# Antibody variants against bacterial ribosomal protein bL21

The target is the bacterial large ribosomal subunit protein bL21.

Target sequence: MYAIIRTGGKQYRVQPGDVVRLERVEGALGTTVTLNEVLLLGGDPVRVGMPRVEGASVVGTVVAQARDRKIRVFKYKKRKHYRRTKGHRQAFTAVRIDRVQV

Starting antibody Fv, with heavy and light chains each numbered sequentially: VH: EVQLVQSGAEVKKPGSSVKVSCKASGYTFNNYNISWVRQAPGQGLEWMGEIILLLDTTYYAQKFQGRVTITADESTSTAYMELSSLRSEDTAVYYCARNLSPSGSTLGYWGQGTLVTVSS VL: NFMLTQPHSVSESPGKTVTISCTRSSGYGLGFNVQWYQQRPGSAPTTVIYRDDERSSGVPDRFSGSIDSSSNSASLTISGLKTEDEADYYCQSWDPSHMQTVFGGGTKLTVL

Modelled complex:
């Protein structure tokens, strides 16, 4: 059984054992994350949220808190305001999916 | 074409260590995981651990915790598995495998296997 | 403890259908993510089914996977058996309690 979840404005198709890169989510390494915004549960029958599947959640373990290595703004030299965003790297949380529960 | 080519067969004495290599080609090495799976003669598959290269993170099966070390060299696209304090029951074929998709746990591509024989 | 249990062996005649079971220990929730591997003698394993029911590239559609949540089990079904299907078959899933991958014990399929 898989789930489609939404967090940080993005959707993810997840199953137990998957490692997904989410928009930054609070939590130290090794802590449990519960993701309650379940839009769909796969299976027979498929359960579709309106807007969420009531009572459903996805539980995962934080395995990394990191940043992407490359966010570059090449227009910096044309406009001075770009200096404030130079070298910014997008934060993400890597989560290993433990289970889908209802 | 994804390929995983492993180092050759080895004969080892009890108490020693073995280090098996797995050279990857045909894909972007750092985007995928490398797992190690062994199979004793006439026995089933046994997962030993994995390295998640994007996260520089390793996982080890409980059974092997403290004896196995999984590493990788990104410059040569090569993963390594080192098993220490060898015993006769460690005689097995050792496989490396890459996950099918970057986030998934399916072992989609397998090396040819490396026979390690532990005998006195 | 997380375990995947398979029958030791199954056998069936060419042209017939066989089902290989994989039963997970209870207490791990509704999410079951099962992979199936085929291993012929002297060869490395190959992926047959992943994500419960998806066929790997090049696998004939006579191979199918399914999940039965009520019995906490997965099945690999092979219809129209051919002698070339004779192999060992392993299920695999994730153990969240120990953060590890677990294989089933394997099933020897004999085609007689």
């Amino acid at each position: 059984m898989y789930a489609i979840i939404r967090t940080g404005g993005k959707q993810y198709r997840v199953q137990p054992g998957d490692v997904v890169r989410l928009e930054r989510v609070e939590g130290a390494l090794g802590t449990t994350v519960t993701l309650n915004e379940v839009l769909l549960l796969g299976g027979d029958p498929v359960r579709v949220g309106m807007p969420r599947v009531e009572g459903a959640s996805v539980v995962g373990t934080v395995v990394a808190q990191a940043r992407d290595r490359k966010i570059r703004v090449f227009k910096y030299k044309k406009r001075k305001h770009y200096r404030r965003t130079k070298g910014h790297r997008q934060a993400f949380t890597a989560v290993r999916i433990d289970r889908v529960q209802v | 074409e994804v390929q995983l080519v492993q180092s050759g067969a080895e004969v080892k004495k009890p108490g020693s260590s073995v280090k098996v290599s797995c050279k990857a080609s045909g894909y972007t090495f750092n985007n995928y995981n490398i797992s190690w799976v062994r199979q004793a003669p006439g026995q089933g598959l046994e997962w030993m651990g994995e390295i998640i290269l994007l996260l520089d993170t390793t996982y080890y099966a409980q059974k092997f915790q403290g004896r196995v070390t999984i590493t990788a060299d990104e410059s040569t696209s090569t993963a390594y598995m080192e098993l220490s304090s060898l015993r006769s029951e460690d005689t097995a074929v050792y496989y490396c495998a890459r996950n099918l998709s970057p986030s998934g746990s399916t072992l989609g591509y397998w090396g040819q296997g490396t026979l390690v024989t532990v005998s006195s | 403890n997380f375990m995947l249990t398979q029958p030791h062996s199954v056998s069936e005649s060419p042209g017939k259908t066989v089902t290989i079971s994989c039963t997970r220990s209870s207490g791990y929730g509704l999410g079951f993510n099962v992979q199936w591997y085929q291993q012929r003698p002297g060869s490395a394993p190959t992926t047959v089914i992943y994500r419960d029911d998806e066929r790997s590239s090049g696998v004939p559609d006579r191979f199918s996977g399914s999940i039965d949540s009520s019995s906490n089990s997965a099945s690999l079904t092979i219809s129209g058996l051919k002698t070339e299907d004779e192999a060992d078959y392993y299920c695999q899933s994730w153990d969240p309690s120990h953060m590890q991958t677990v294989f089933g014990g394997g099933t020897k399929l004999t085609v007689l």

Every structure and every effect on binding described here is a computational prediction, not a measurement.

## Heavy-chain loops and light CDR-L1

What happens when heavy L55I, heavy S103D and light F32N are made together?

The variant is predicted to bind far more weakly than the starting design, which remains the reference, the best design so far. In the reference, heavy Leu55 rests against target Ala64, Phe92 and Ala94, while heavy Ser103 and light Phe32 form main-chain hydrogen bonds with target Val19 and Met1, respectively. The variant cannot be placed reliably on the target, and the loss cannot be assigned to any one substitution.

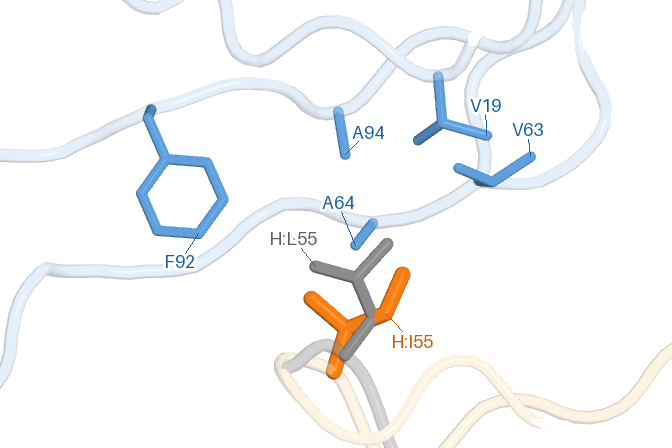
Heavy L55I, laid onto the reference pose near target Val19, Ala64, Phe92 and Ala94, with the old side chain gray, the new one orange and target residues blue. In every panel, a dashed line is a polar contact in that particular model; the text counts only contacts that most of the models share.

What does light L30F do in CDR-L1?

Predicted binding is about the same, so the reference stays. Light Leu30 lies against target Met1 and Val102 and pairs its backbone with that of target Val100. Phenylalanine keeps these contacts and adds packing against Val100, but the backbone hydrogen bond from light Phe32 to target Met1 disappears. The gain and the loss may offset each other.

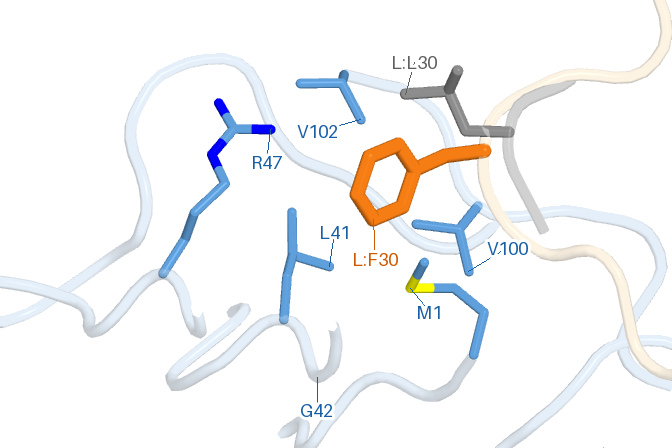
Light L30F beside target Met1, Val100 and Val102.

How does light N33Q, in the same loop, fare?

It is predicted to be very harmful and is not kept. Light Asn33 fits against target Gln15 and Pro16 and hydrogen-bonds to the Pro16 backbone. Glutamine offers the same amide on a side chain one carbon longer. No dependable model of this complex emerges, but a plausible reading is that the amide needs the shorter reach of asparagine to meet the target backbone.

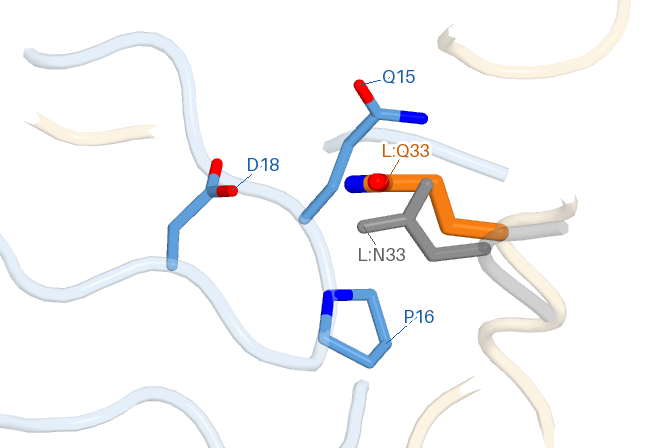
Light N33Q with target Gln15, Pro16 and Asp18.

What comes of combining heavy T57I, heavy Y59I and light L30I?

This variant is predicted to bind more tightly and becomes the reference. In CDR-H2, heavy Thr57 only grazes target Val63, and heavy Tyr59 only grazes target Val63 and Arg96. Their replacements sit more snugly, Ile57 against target Ala64 and Ile59 against target Val63, a sensible match of aliphatic side chains to a nonpolar stretch of strand. Light Ile30, however, gives up the leucine's contacts and just brushes target Arg99.

The pose also shifts. Heavy Ile52, Ser103 and Ser105 gain contact with target Val19, Asp18 and Gly17, respectively. Meanwhile heavy Leu55 leaves target Ala94, light Asn33 loses its packing with target Gln15, and light Phe32 loses its backbone bond to target Met1. With so much changing, no single substitution can take the credit.

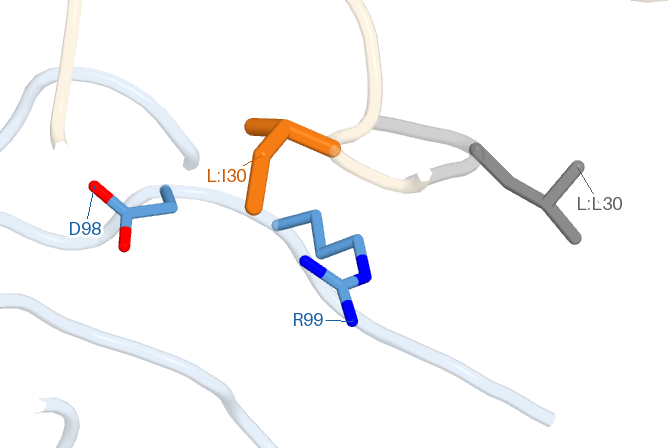
Light L30I near target Asp98 and Arg99, with the old binder laid onto the new pose.

## Around target Phe92, Arg99 and Gln15

How does this reference respond to heavy L55Y?

The substitution is predicted to be harmless but brings no advantage, and it is not carried forward. In the shifted pose, heavy Leu55 contacts target Arg21 and Phe92. Tyrosine keeps both and reaches target Val19, while light Tyr28 picks up target Arg99. The added contacts do not translate into a predicted gain.

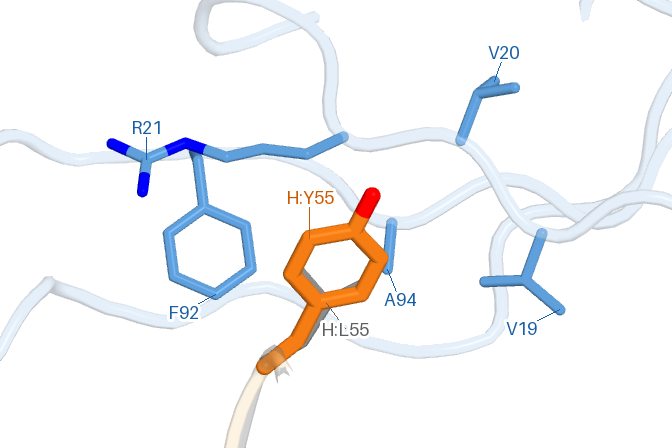
Heavy L55Y among target Val19, Arg21, Phe92 and Ala94.

What if light I30E puts a negative charge in CDR-L1?

The prediction hardly moves, and isoleucine stays. Light Ile30 makes only glancing contact with target Arg99, and so does glutamate. An acid near an arginine could form a salt bridge, but none appears. In this pose the position seems too peripheral for its chemistry to count for much.

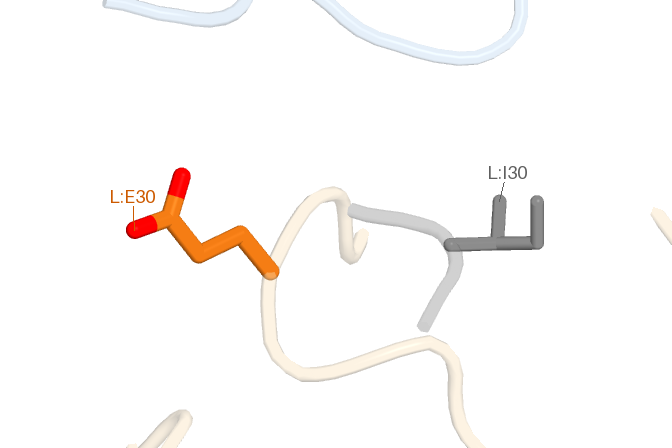
Light I30E, with the old binder laid onto the new pose and no target residue close enough to be drawn.

What is the effect of light R51T in CDR-L2?

The variant is predicted to bind about as tightly as the reference, which is retained. Light Arg51 only skims target Gln15 here, as does threonine. Removing a long, charged side chain probably costs little because it is scarcely engaged.

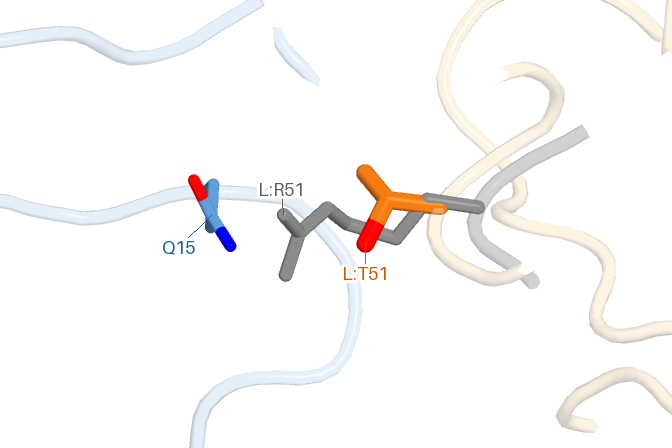
Light R51T next to target Gln15.

## The heavy chain along the target's strands

How does heavy S105T in CDR-H3 turn out?

It is predicted to be helpful, and the variant becomes the reference. Heavy Ser105 sits against target Gly17, and threonine holds that contact while also reaching target Arg96. Glycine has no side chain and leaves room beside the strand, so the extra methyl group may fill space while the hydroxyl is preserved.

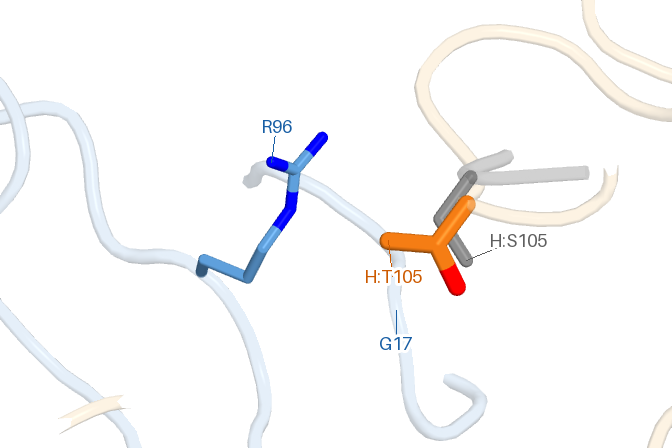
Heavy S105T with target Gly17 and Arg96.

With heavy Thr105 in place, what does heavy L55Y do?

Predicted binding is essentially unchanged, so leucine remains. As before, tyrosine adds target Val19 to the leucine's contacts with target Arg21 and Phe92. The site appears to have room for a ring without rewarding it in this pose.

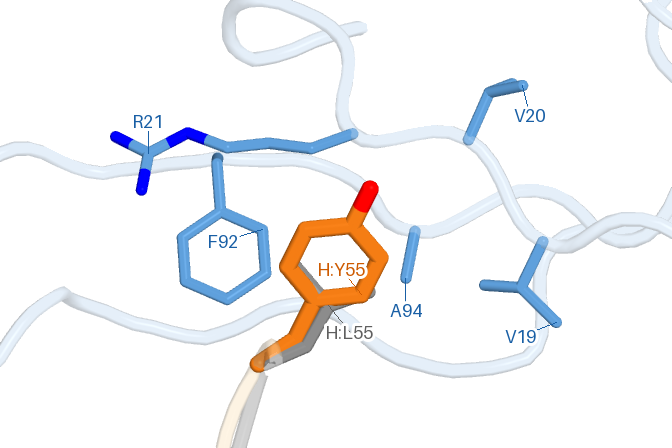
Heavy L55Y facing target Val19, Arg21, Phe92 and Ala94.

What about heavy S103H in CDR-H3?

This variant is predicted to bind more weakly and is set aside. Heavy Ser103 is closely fitted in the reference. It nestles against target Val19, bonds to that residue's backbone through both its main chain and its hydroxyl, and makes a backbone hydrogen bond to target Arg96. Histidine keeps only the main-chain pairing with Val19. Its ring is probably too bulky to stand in for a small hydroxyl so close to the strand.

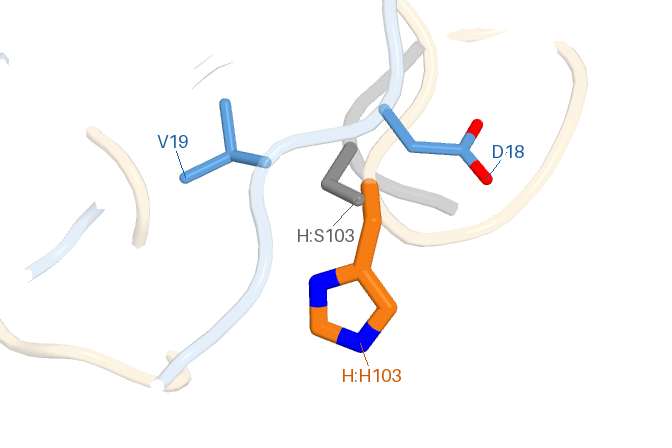
Heavy S103H alongside target Asp18 and Val19.

How does heavy L55F compare with the reference?

It is predicted to be harmless, with no gain, and the reference stands. Phenylalanine keeps the leucine's contacts with target Arg21 and Phe92 and adds target Val19, just as tyrosine does. The matching results suggest that the tyrosine hydroxyl matters little in this pose.

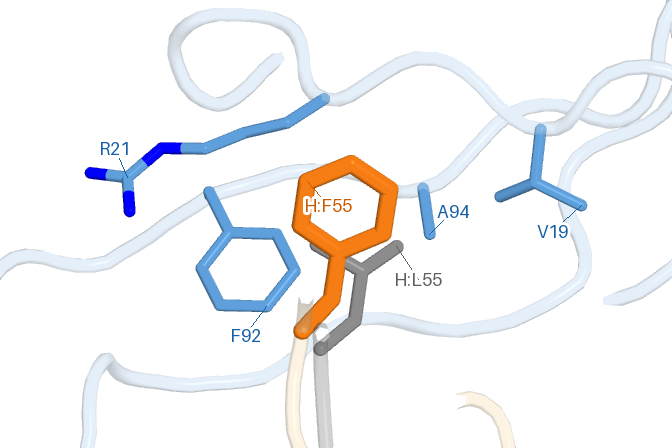
Heavy L55F among target Val19, Arg21, Phe92 and Ala94.

## Around target Arg96, Met1 and Phe92

What follows from heavy I59Y, which returns this position to its starting residue?

Tighter binding is predicted, and this variant takes over as the reference. Heavy Ile59 contacts target Val63, whereas tyrosine lies against target Arg96, and the antibody adopts a different pose. Aromatic rings often pack well against arginine, which may contribute, though the rearrangement makes a purely local explanation uncertain. A substitution that arrives in a favorable group can still be worth undoing.

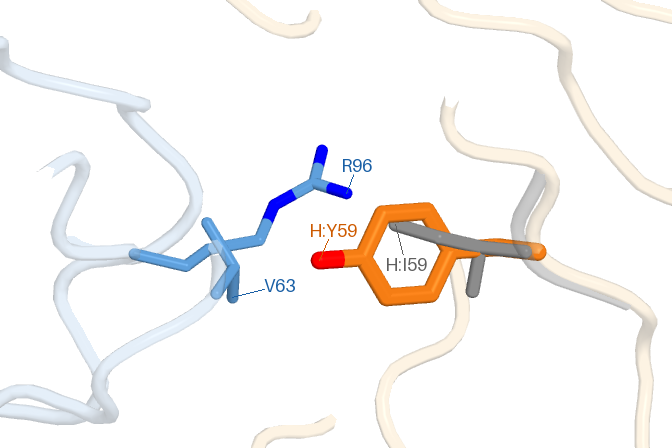
Heavy I59Y with target Val63 and Arg96, the old binder laid onto the new pose.

What does light F32A do in CDR-L1?

The substitution is predicted to be harmful, so phenylalanine is kept. The backbone of light Phe32 hydrogen-bonds to the backbone of target Met1 and to target Gln15. Alanine loses these bonds and touches target Gly17 instead, while light Tyr28 gains contact with target Phe92. Alanine has the same backbone atoms, so the ring probably helps hold the loop where the bonds can form.

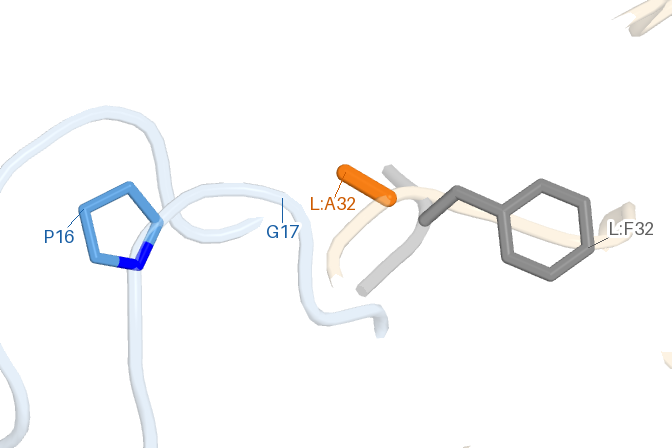
Light F32A near target Pro16 and Gly17, with the old binder laid onto the new pose.

How does the design respond to heavy E50R in CDR-H2?

It is predicted to bind far more weakly, and the reference is unchanged. Heavy Glu50 forms a salt bridge with target Arg96. The variant yields no trustworthy pose, but the likely cause is that arginine removes this attraction and sets a larger, positive side chain against the target's own positive charge.

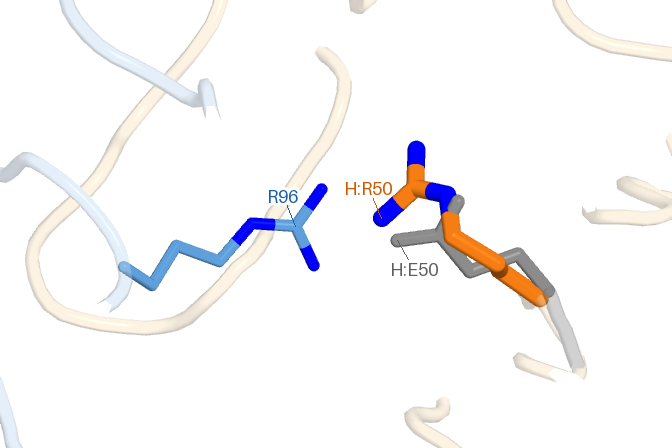
Heavy E50R, laid onto the reference pose beside target Arg96.

With heavy Tyr59 in place, what does heavy L55Y do?

Here it is predicted to be helpful, and the variant becomes the reference. Heavy Leu55 contacts target Phe92 and Ala94. With a shift in pose, tyrosine covers both along with target Val19 and Ala64. The same substitution is neutral in the heavy Ile59 backgrounds, where the ring lies by target Arg21. Its value therefore seems to depend on a pose that lets it span this nonpolar patch.

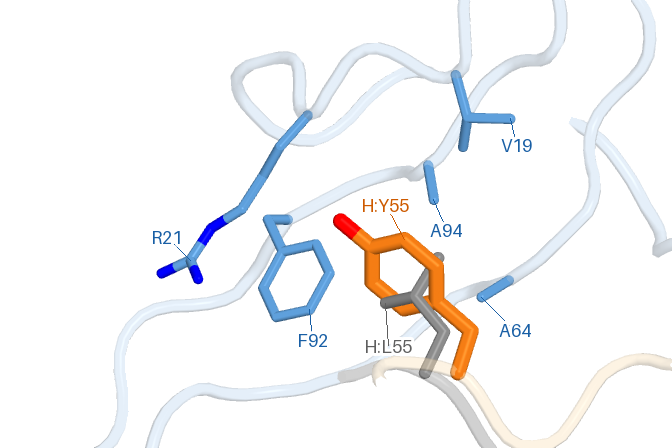
Heavy L55Y with target Val19, Arg21, Ala64, Phe92 and Ala94.

## The whole interface

The best design overall carries heavy L55Y, T57I and S105T with light L30I. It is predicted to bind far more tightly than the start, and its interface is modelled with confidence.

Its sequence: VH: EVQLVQSGAEVKKPGSSVKVSCKASGYTFNNYNISWVRQAPGQGLEWMGEIILLYDITYYAQKFQGRVTITADESTSTAYMELSSLRSEDTAVYYCARNLSPSGTTLGYWGQGTLVTVSS VL: NFMLTQPHSVSESPGKTVTISCTRSSGYGIGFNVQWYQQRPGSAPTTVIYRDDERSSGVPDRFSGSIDSSSNSASLTISGLKTEDEADYYCQSWDPSHMQTVFGGGTKLTVL

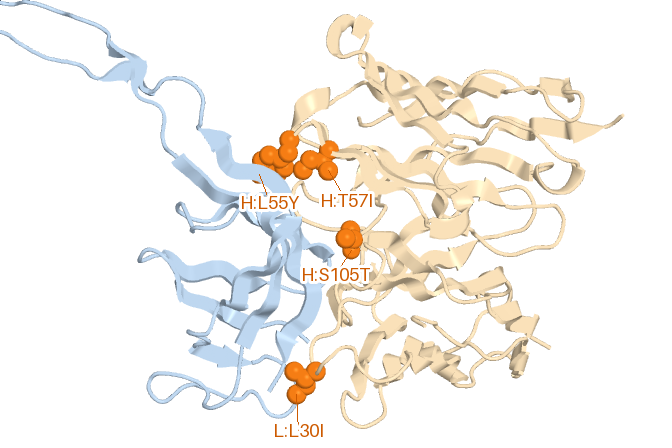
The whole final complex, with the target pale blue, the binder pale orange and side chains that differ from the start as orange spheres.

The predictions favor a binder that surrounds target Arg96, with an acid at heavy 50 and packing from heavy Tyr59, light Trp94 and light Met99. On the neighboring strands they favor tyrosine at heavy 55, given a suitable pose. Heavy Ile57 adds nonpolar contact with target Val63, although its contribution is never isolated. CDR-H3 is best served by small hydroxyl side chains, with serine at heavy 103 beside target Val19 and threonine at heavy 105 over target Gly17.

In the light chain, the predictions favor Phe32 by target Met1 and the short amide of Asn33 at target Pro16. Light Asp52 bonds to target Met1 and Gln15, and light Glu54 pairs with target Arg13, but neither is varied. Light 30 and 51 tolerate the single substitutions tried, though that may not hold in the final pose, where Ile30 lies against target Met1, Val100 and Val102 and Arg51 forms a salt bridge with target Asp18.

The changes to avoid, by these predictions, are a positive charge at heavy 50, a bulky ring at heavy 103, a longer amide at light 33 and loss of the ring at light 32.